The target was a chemotaxis protein from Vibrio, possibly a single domain of it, and the binder was a nanobody (VHH) of 113 residues. The site on the target combined strands, helices and a short loop, with nonpolar side chains lying among charged ones. All structures and outcomes described here were computed, and none was measured in an experiment.

Target sequence: MKIEGLILDKSDITAEVKKRFVTEQMFMVGKVNLITTNPTQTITFHVSEELWSDGRGAESLLSLVGQRTTFDLEFKQFNYCDKEGHHLEITGFHLFKLPSVSPMKS

Starting binder sequence: QVQLVESGGGLVQPGRSLRLSCAASGYTLSDEQIAWYRQAPGKQRELVASIDNKDGTEYADSVKGRFTISRDNGKNTVYLQMNSLKPEDTAVYYCNVVLRNYWGQGTQVTVSS

Computed backbone of the complex, before any changes:
């Protein structure tokens, strides 16, 4: 689903620490607050470890602060373990792919 | 010209304490999410501690209860207090501005009897 919106400030992009169940290794995912258009409202979307990519995904999202952008989101349930091994269930918007106005180039 | 400079590493005996500092220049840390990583020889770099923009903290299980991350915004500096050091804590320690992927050069911590 494509949603047009605005990230107002860098504080609307945060990294969250999660823990893998078996290995207990910590890893980071992202969370973004977005002000949508048509209708105007605030939503939160989540960024998977793969898209977050050790902060490179955050760098891409930071470049969009203050710019109206179309985000490709999907509504789904995602499951984590907390640091105590308890099941955490997160239902909501997840980023499908990083926004881009240019092809990915090396 | 953003620079992160880690300091406070050294050689210490097991059971001793060190405090690492990460001082930033050309960039303000006060609203940033900051992380400490470490890399031991022959191992992958691992996340040790993080502090978010609301001063919430997370720690790796191997250091929880012994290490404390904190910040002093007046000095534009983030600290890692490392107590009850063990030989397993021997590594190069790096600070990182998470959202910008800025890294320091690292400081060596060696814990040896």
């Amino acid at each position: 689903m494509k949603i047009e919106g605005l990230i107002l400030d860098k504080s609307d992009i945060t990294a969250e620490v999660k823990k893998r169940f078996v290995t207990e290794q910590m890893f980071m995912v992202g969370k973004v607050n977005l002000i949508t258009t048509n209708p105007t409202q605030t939503i939160t979307f989540h960024v998977s470890e793969e898209l977050w990519s050790d902060g490179r995904g955050a760098e891409s999202l930071l470049s969009l602060v203050g710019q109206r952008t179309t985000f490709d989101l999907e509504f789904k349930q995602f499951n984590y373990c907390d640091k105590e091994g308890h099941h955490l269930e997160i239902t909501g918007f997840h980023l499908f792919k990083l926004p881009s106005v240019s092809p990915m180039k090396s | 010209q953003v620079q992160l400079v880690e300091s406070g590493g050294g050689l210490v005996q097991p059971g001793r304490s060190l405090r690492l500092s990460c001082a930033a220049s050309g960039y303000t840390l006060s609203d940033e999410q900051i992380a400490w990583y470490r890399q031991a020889p022959g191992k992958q770099r691992e996340l040790v501690a993080s502090i978010d923009n609301k001063d919430g903290t997370e720690y790796a299980d191997s250091v929880k209860g012994r290490f404390t991350i904190s910040r002093d915004n007046g000095k534009n500096t983030v600290y890692l207090q490392m107590n009850s050091l063990k030989p397993e804590d021997t590594a190069v320690y790096y600070c990182n501005v998470v959202l910008r992927n800025y890294w320091g050069q690292g400081t060596q911590v060696t814990v040896s009897s």

Residues are numbered sequentially along each chain, not by an antibody scheme. Every substitution was in the binder, and each variant was built on and compared with the baseline, the best design up to that point.

The first variant was L99->V in CDR3, where leucine rested against target W52 and A58. The substitution was predicted to improve binding, and the variant became the baseline. Valine lay against target I13, T14 and L62 instead. Nearby, binder N101 reached target G55 and binder R100 left target L62, while binder R100 and K64 drew near the like charges of target K10 and K19, respectively. A side chain branched close to the backbone probably seated the loop better.

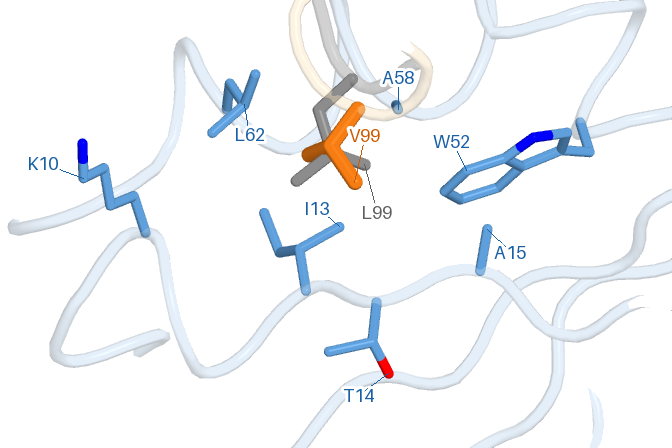
L99->V is shown near target I13, T14, W52 and L62, with the old side chain gray, the new one orange and target residues blue. The close-ups each come from a single predicted structure, whose polar contacts are dashed; the description keeps to bonds found in a majority of the models.

E58->Y replaced a CDR2 glutamate that touched target V17 and formed a salt bridge with target K83. In the model it neither helped nor hurt binding, and it was not kept. Tyrosine still touched both residues, suggesting that the salt bridge contributed little or that the ring compensated for it.

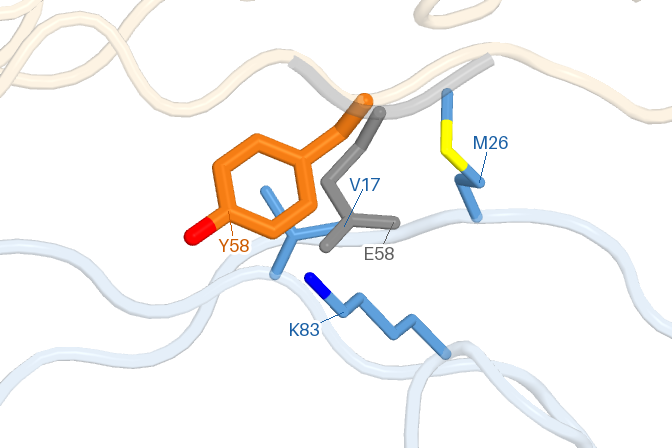
E58->Y is shown with target V17, M26 and K83.

S50->H + V98->D altered a CDR2 serine that only grazed target V17 and M28, and a CDR3 valine that lay against target M28. The predicted interaction suffered greatly, and the pair was discarded. No reliable binding arrangement emerged. Burying a carboxylate beside methionine would be costly, but the histidine could also have been responsible.

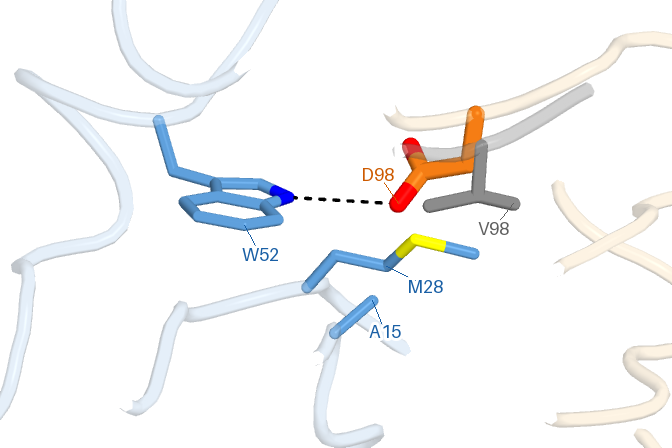
V98->D is shown with target A15, M28 and W52.

N53->R changed a CDR2 asparagine that had no lasting contact with the target. This variant was predicted to perform better than the baseline and replaced it. Arginine formed hydrogen bonds to the backbone of target K10 and I13. Binder R100 also regained target L62, while binder V99 lost target T14. The likely advantage was reach, since arginine carries several hydrogen-bond donors at the end of a long side chain.

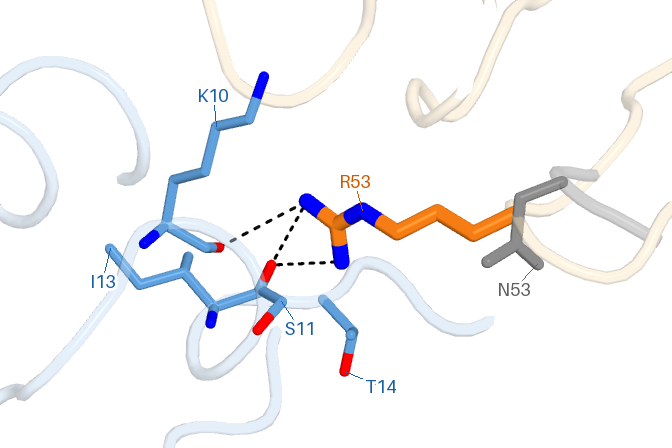
N53->R is shown with target K10, S11, I13 and T14.

E32->D + V98->R shortened the CDR1 glutamate that formed a salt bridge with target K10 and replaced the valine against target M28. The result was a far inferior binder by prediction and was dropped. The model could not place it with confidence. Aspartate may have fallen short of the lysine, or arginine may have been too large and polar for the valine's place; the two effects could not be separated.

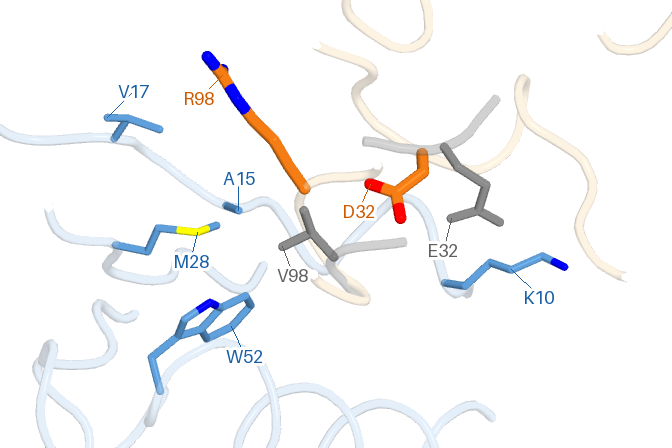
V98->R + E32->D is shown with target K10, A15, M28 and W52.

R53->Y exchanged the arginine bonded to the backbone of target K10 and I13 for an aromatic residue. It gave a predicted loss of affinity, so arginine stayed. Tyrosine found no stable partner, and binder D61 lost a contact with target E24. Bulk alone apparently could not replace the arginine's hydrogen bonds.

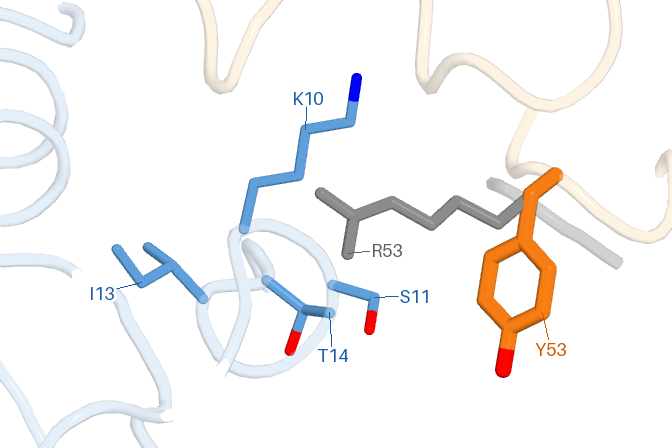
R53->Y is shown with target K10, S11, I13 and T14.

R100->N replaced a CDR3 arginine that leaned on target L62. Binding was predicted to improve, and this variant became the baseline. Asparagine kept the leucine contact, binder Y27 gained a hydrogen bond to target K10, and binder R53 settled against target S11, although binder D61 lost its contact with target E24. Removing a positive charge from the neighborhood of target K10 plausibly made that lysine easier to engage.

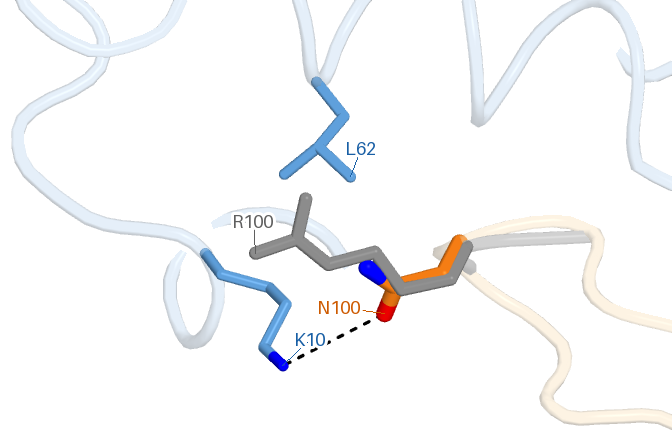
R100->N is shown with target K10 and L62.

E32->W put a large aromatic ring in place of the glutamate paired with target K10. This hurt predicted binding severely and was not adopted. The model settled on no trustworthy complex. Because the substitution stood alone, it implicated position 32 directly, probably through loss of the salt bridge, perhaps with added crowding.

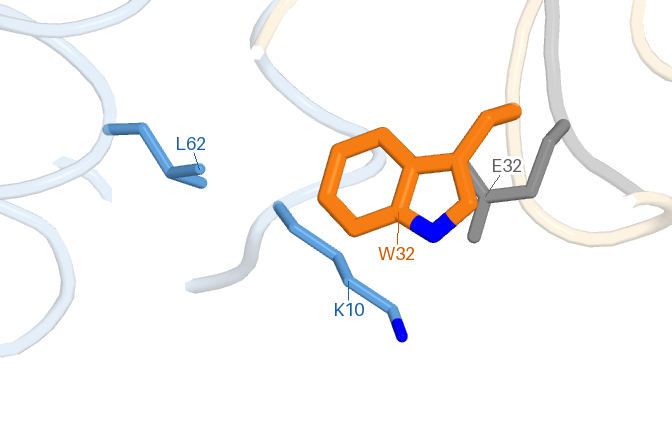
E32->W is shown with target K10 and L62.

E58->Q removed the charge from the glutamate that, in this baseline, lay against target V17. The computed interaction was essentially unaffected, and glutamate was retained. Glutamine made the same contact. Together with the tyrosine result, this suggested that the position needed no negative charge.

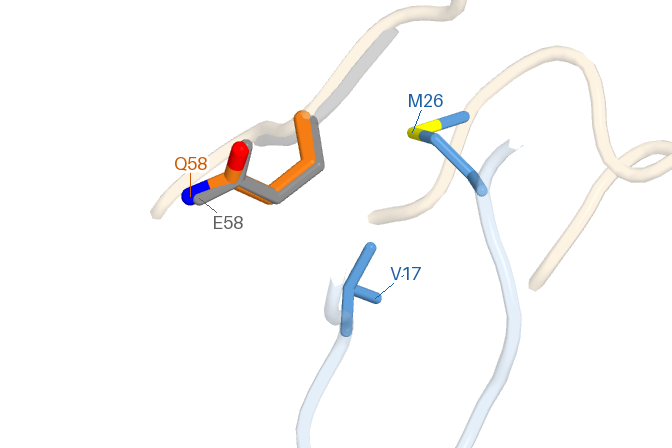
E58->Q is shown with target V17 and M26.

E32->F substituted a purely nonpolar ring for the acidic partner of target K10. The variant performed far worse than the baseline in the prediction and was set aside. Its position on the target was left uncertain. Phenylalanine is smaller than tryptophan yet fared similarly, which pointed toward the missing carboxylate as the common cause.

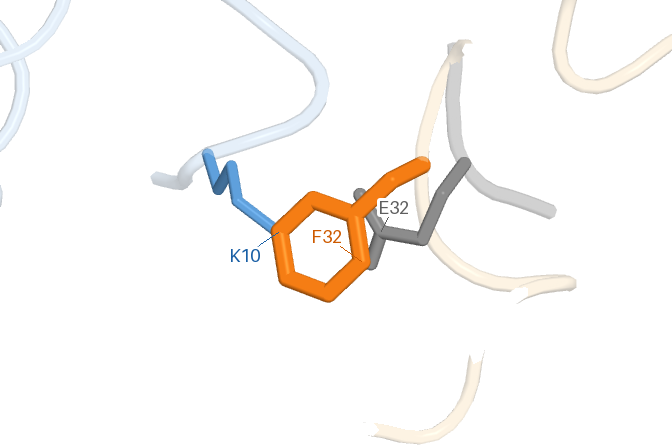
E32->F is shown near target K10, with the variant laid onto the earlier design's pose.

R53->P replaced an arginine that by then bonded to the backbone of target K10 and I13, touched target S11 and formed a hydrogen bond with target T14. The model rated the variant an inferior binder, and the baseline stood. Proline held no persistent contact, and binder Q33 lost touch with target T14. Proline has no hydrogen-bond donor and restricts the backbone, either of which could account for the decline.

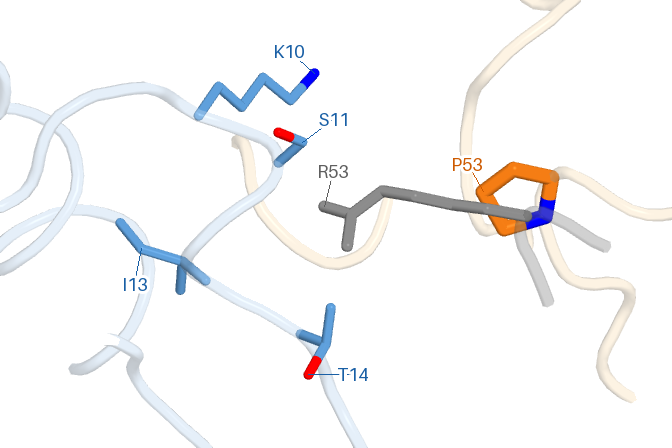
R53->P is shown with target K10, S11, I13 and T14.

N100->W + N101->D changed adjacent CDR3 asparagines, the first lying against target L62, the second touching target G55 and hydrogen-bonding to target E59. The predicted loss of affinity was large, and neither substitution was kept. No dependable complex was obtained. Aspartate would have faced an acidic residue and tryptophan may have crowded the loop, but their shares were unknown.

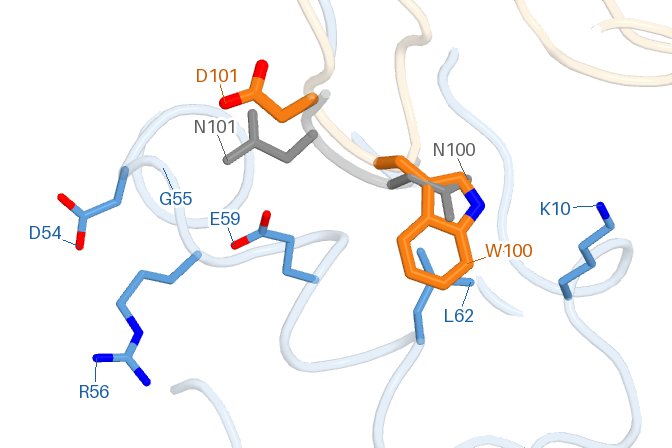
N101->D + N100->W is shown with target K10, G55, E59 and L62.

Q33->I + R53->K altered a CDR1 glutamine that touched target T14 and A15 and bonded to the latter's backbone, along with the arginine that engaged target K10, S11, I13 and T14. Binding was predicted to weaken, so the baseline remained. Isoleucine kept only a nonpolar contact with target A15, and lysine merely brushed target S11 and I13. A new salt bridge from binder R45 to target D54 did not make up the difference. Both positions lost hydrogen bonds, a likely cause that could not be assigned to either alone.

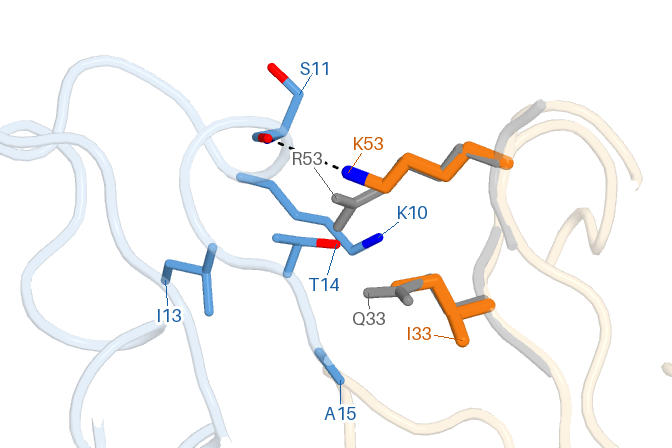
R53->K + Q33->I is shown with target K10, S11, I13, T14 and A15.

E32->R reversed the charge of the residue paired with target K10. It greatly hurt binding in the model and was rejected. Again the binder could not be positioned reliably. An attraction had presumably become a repulsion, although the aromatic variants suggested that losing the attraction was already enough.

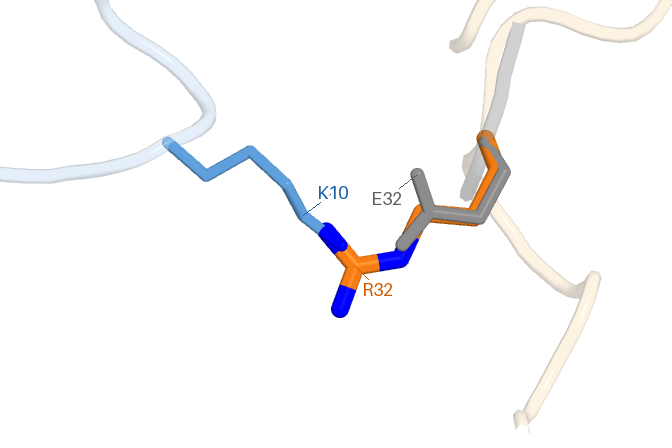
E32->R is shown near target K10, with the variant laid onto the earlier design's pose.

Y59->N replaced a CDR2 tyrosine that only skimmed target K19 and M26. The predicted interaction was about unchanged, and tyrosine stayed. Asparagine remained in faint contact with target M26. Binder R45 formed a salt bridge with target D54 and binder K64 moved away from target K19, both without evident benefit. The ring appeared to contribute little at this edge of the interface.

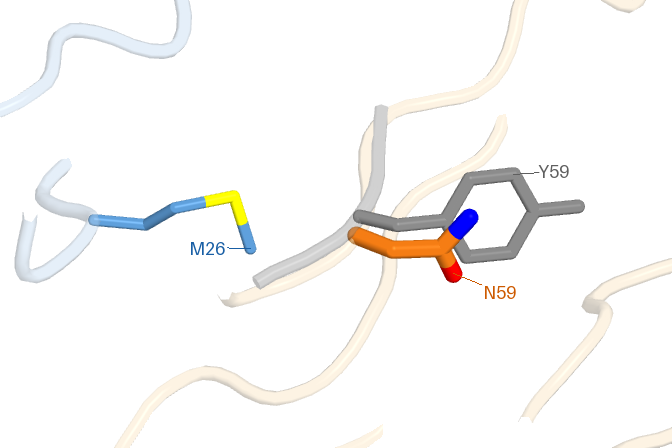
Y59->N is shown with target M26.

Y27->S shortened the CDR1 tyrosine that formed a hydrogen bond with target K10. The variant was predicted to perform on par with the baseline and was not carried forward. Serine made no regular contact with the target. The lost bond was apparently dispensable, perhaps because binder E32 still supplied a charged partner for the lysine.

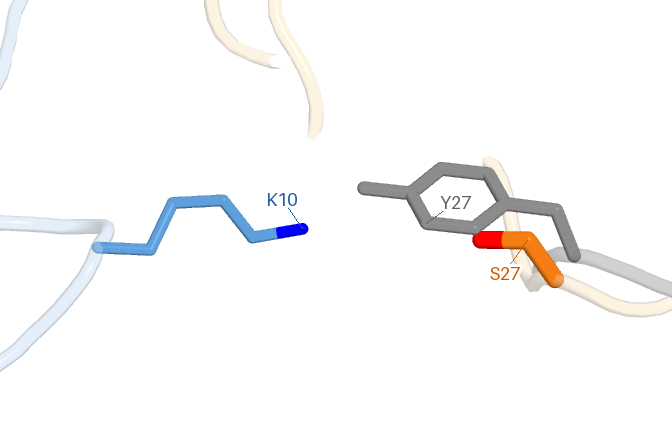
Y27->S is shown with target K10.

V98->I + N101->Y enlarged the valine against target M28 and the asparagine that touched target G55 and bonded to target E59. The pair made an inferior binder by prediction and was left behind. Isoleucine touched target A15 as well as M28, and tyrosine spread over target G55, R56 and E59, but the hydrogen bond disappeared. The broader contact may have come at the cost of that bond or of a comfortable fit, and neither substitution was tested alone.

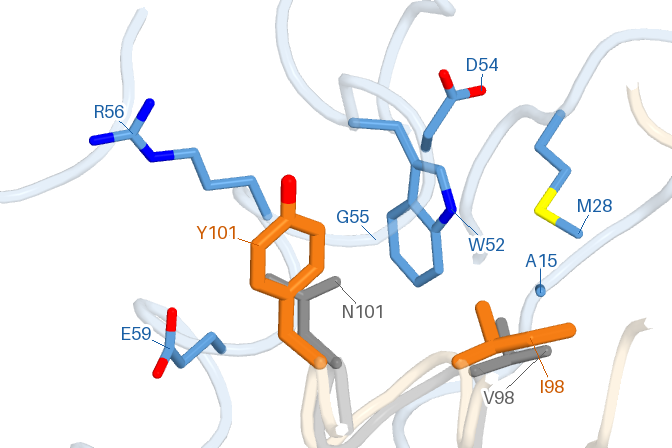
N101->Y + V98->I is shown with target A15, M28, G55, R56 and E59.

Y59->D + N101->D introduced acids in place of the tyrosine skimming target K19 and M26 and the asparagine engaging target G55 and E59. Predicted affinity fell, and the baseline was kept. Binder D59 remained marginal, whereas binder D101 lost the asparagine's contacts and sat near the like charge of target E59. That repulsion was the more plausible cause, since position 59 had tolerated asparagine, though the pairing did not prove it.

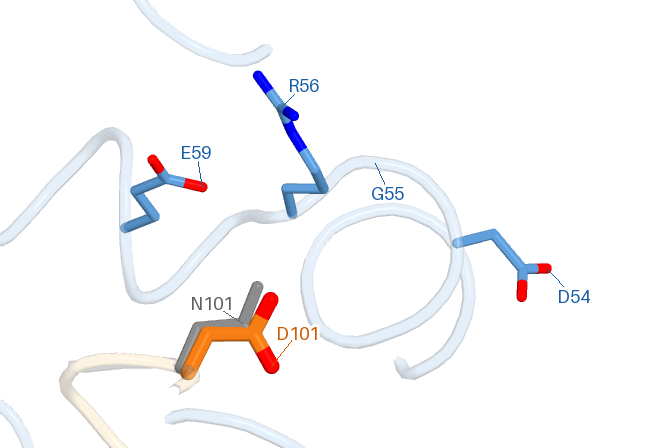
N101->D is shown with target D54, G55, R56 and E59.

S50->M + V99->I enlarged the serine that grazed target V17 and M28 and the valine that, in this baseline, touched target I13. Binding was predicted to improve, and both substitutions were adopted. Methionine rested against target V17 and M28, while isoleucine reached target K10, I13, T14, W52 and L62. Each seemed to fill spare room with nonpolar surface, and isoleucine preserved the branching of valine, but the gain could be credited only to the pair.

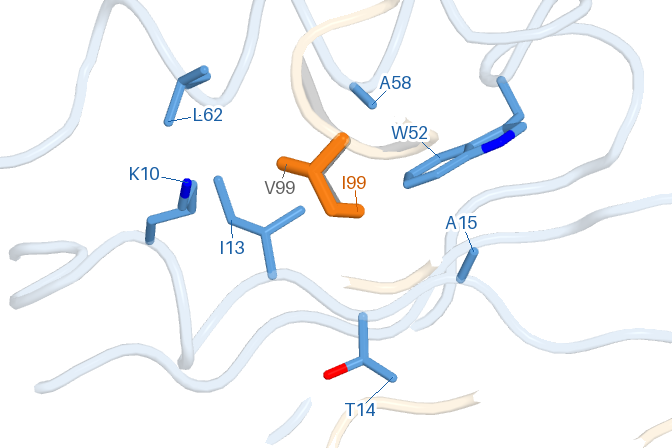
V99->I is shown with target K10, I13, T14, W52 and L62.

This last variant was the best design overall. It differed from the start by S50->M + N53->R + L99->I + R100->N, was predicted to bind far better, and had a confidently modelled interface.

Final binder sequence: QVQLVESGGGLVQPGRSLRLSCAASGYTLSDEQIAWYRQAPGKQRELVAMIDRKDGTEYADSVKGRFTISRDNGKNTVYLQMNSLKPEDTAVYYCNVVINNYWGQGTQVTVSS

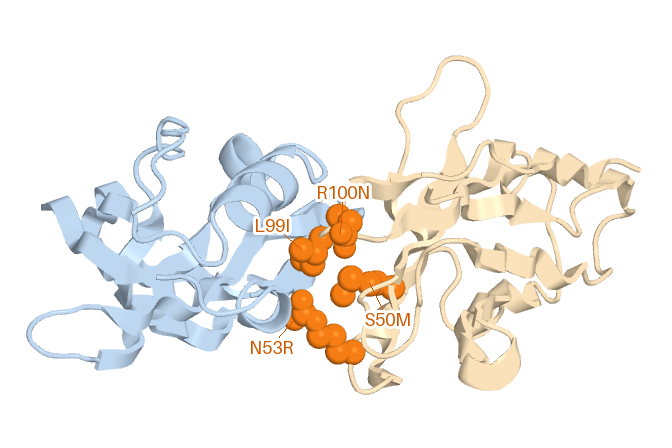
The final complex is shown with the target pale blue, the binder pale orange and the side chains that differ from the start as orange spheres.

The predictions favored a binder that met target K10 with glutamate at position 32 and reached the backbone of target K10, S11 and I13 with arginine at position 53. They also favored a neutral asparagine over arginine at binder position 100, which in the final model touched target L62 and bonded to target K10. The best design retained binder Q33, bonded to the backbone of target A15, and binder N101, bonded to target E59, although replacements at these two positions were tested only in pairs.

Nonpolar side chains carried much of the remaining modelled interface. Binder L47, M50 and V98 together covered target V17, M26 and M28, and a branched residue at binder position 99, isoleucine in the best design, lay between target I13, W52 and L62. Binder positions 27, 58 and 59 tolerated the single substitutions tried. The predictions argued most clearly against aromatic or positive residues at binder position 32 and against tyrosine or proline at 53. With less certainty, because the evidence came from pairs, they also disfavored a charge at 98, lysine at 53, tryptophan at 100, and an acid or a bulky ring at 101.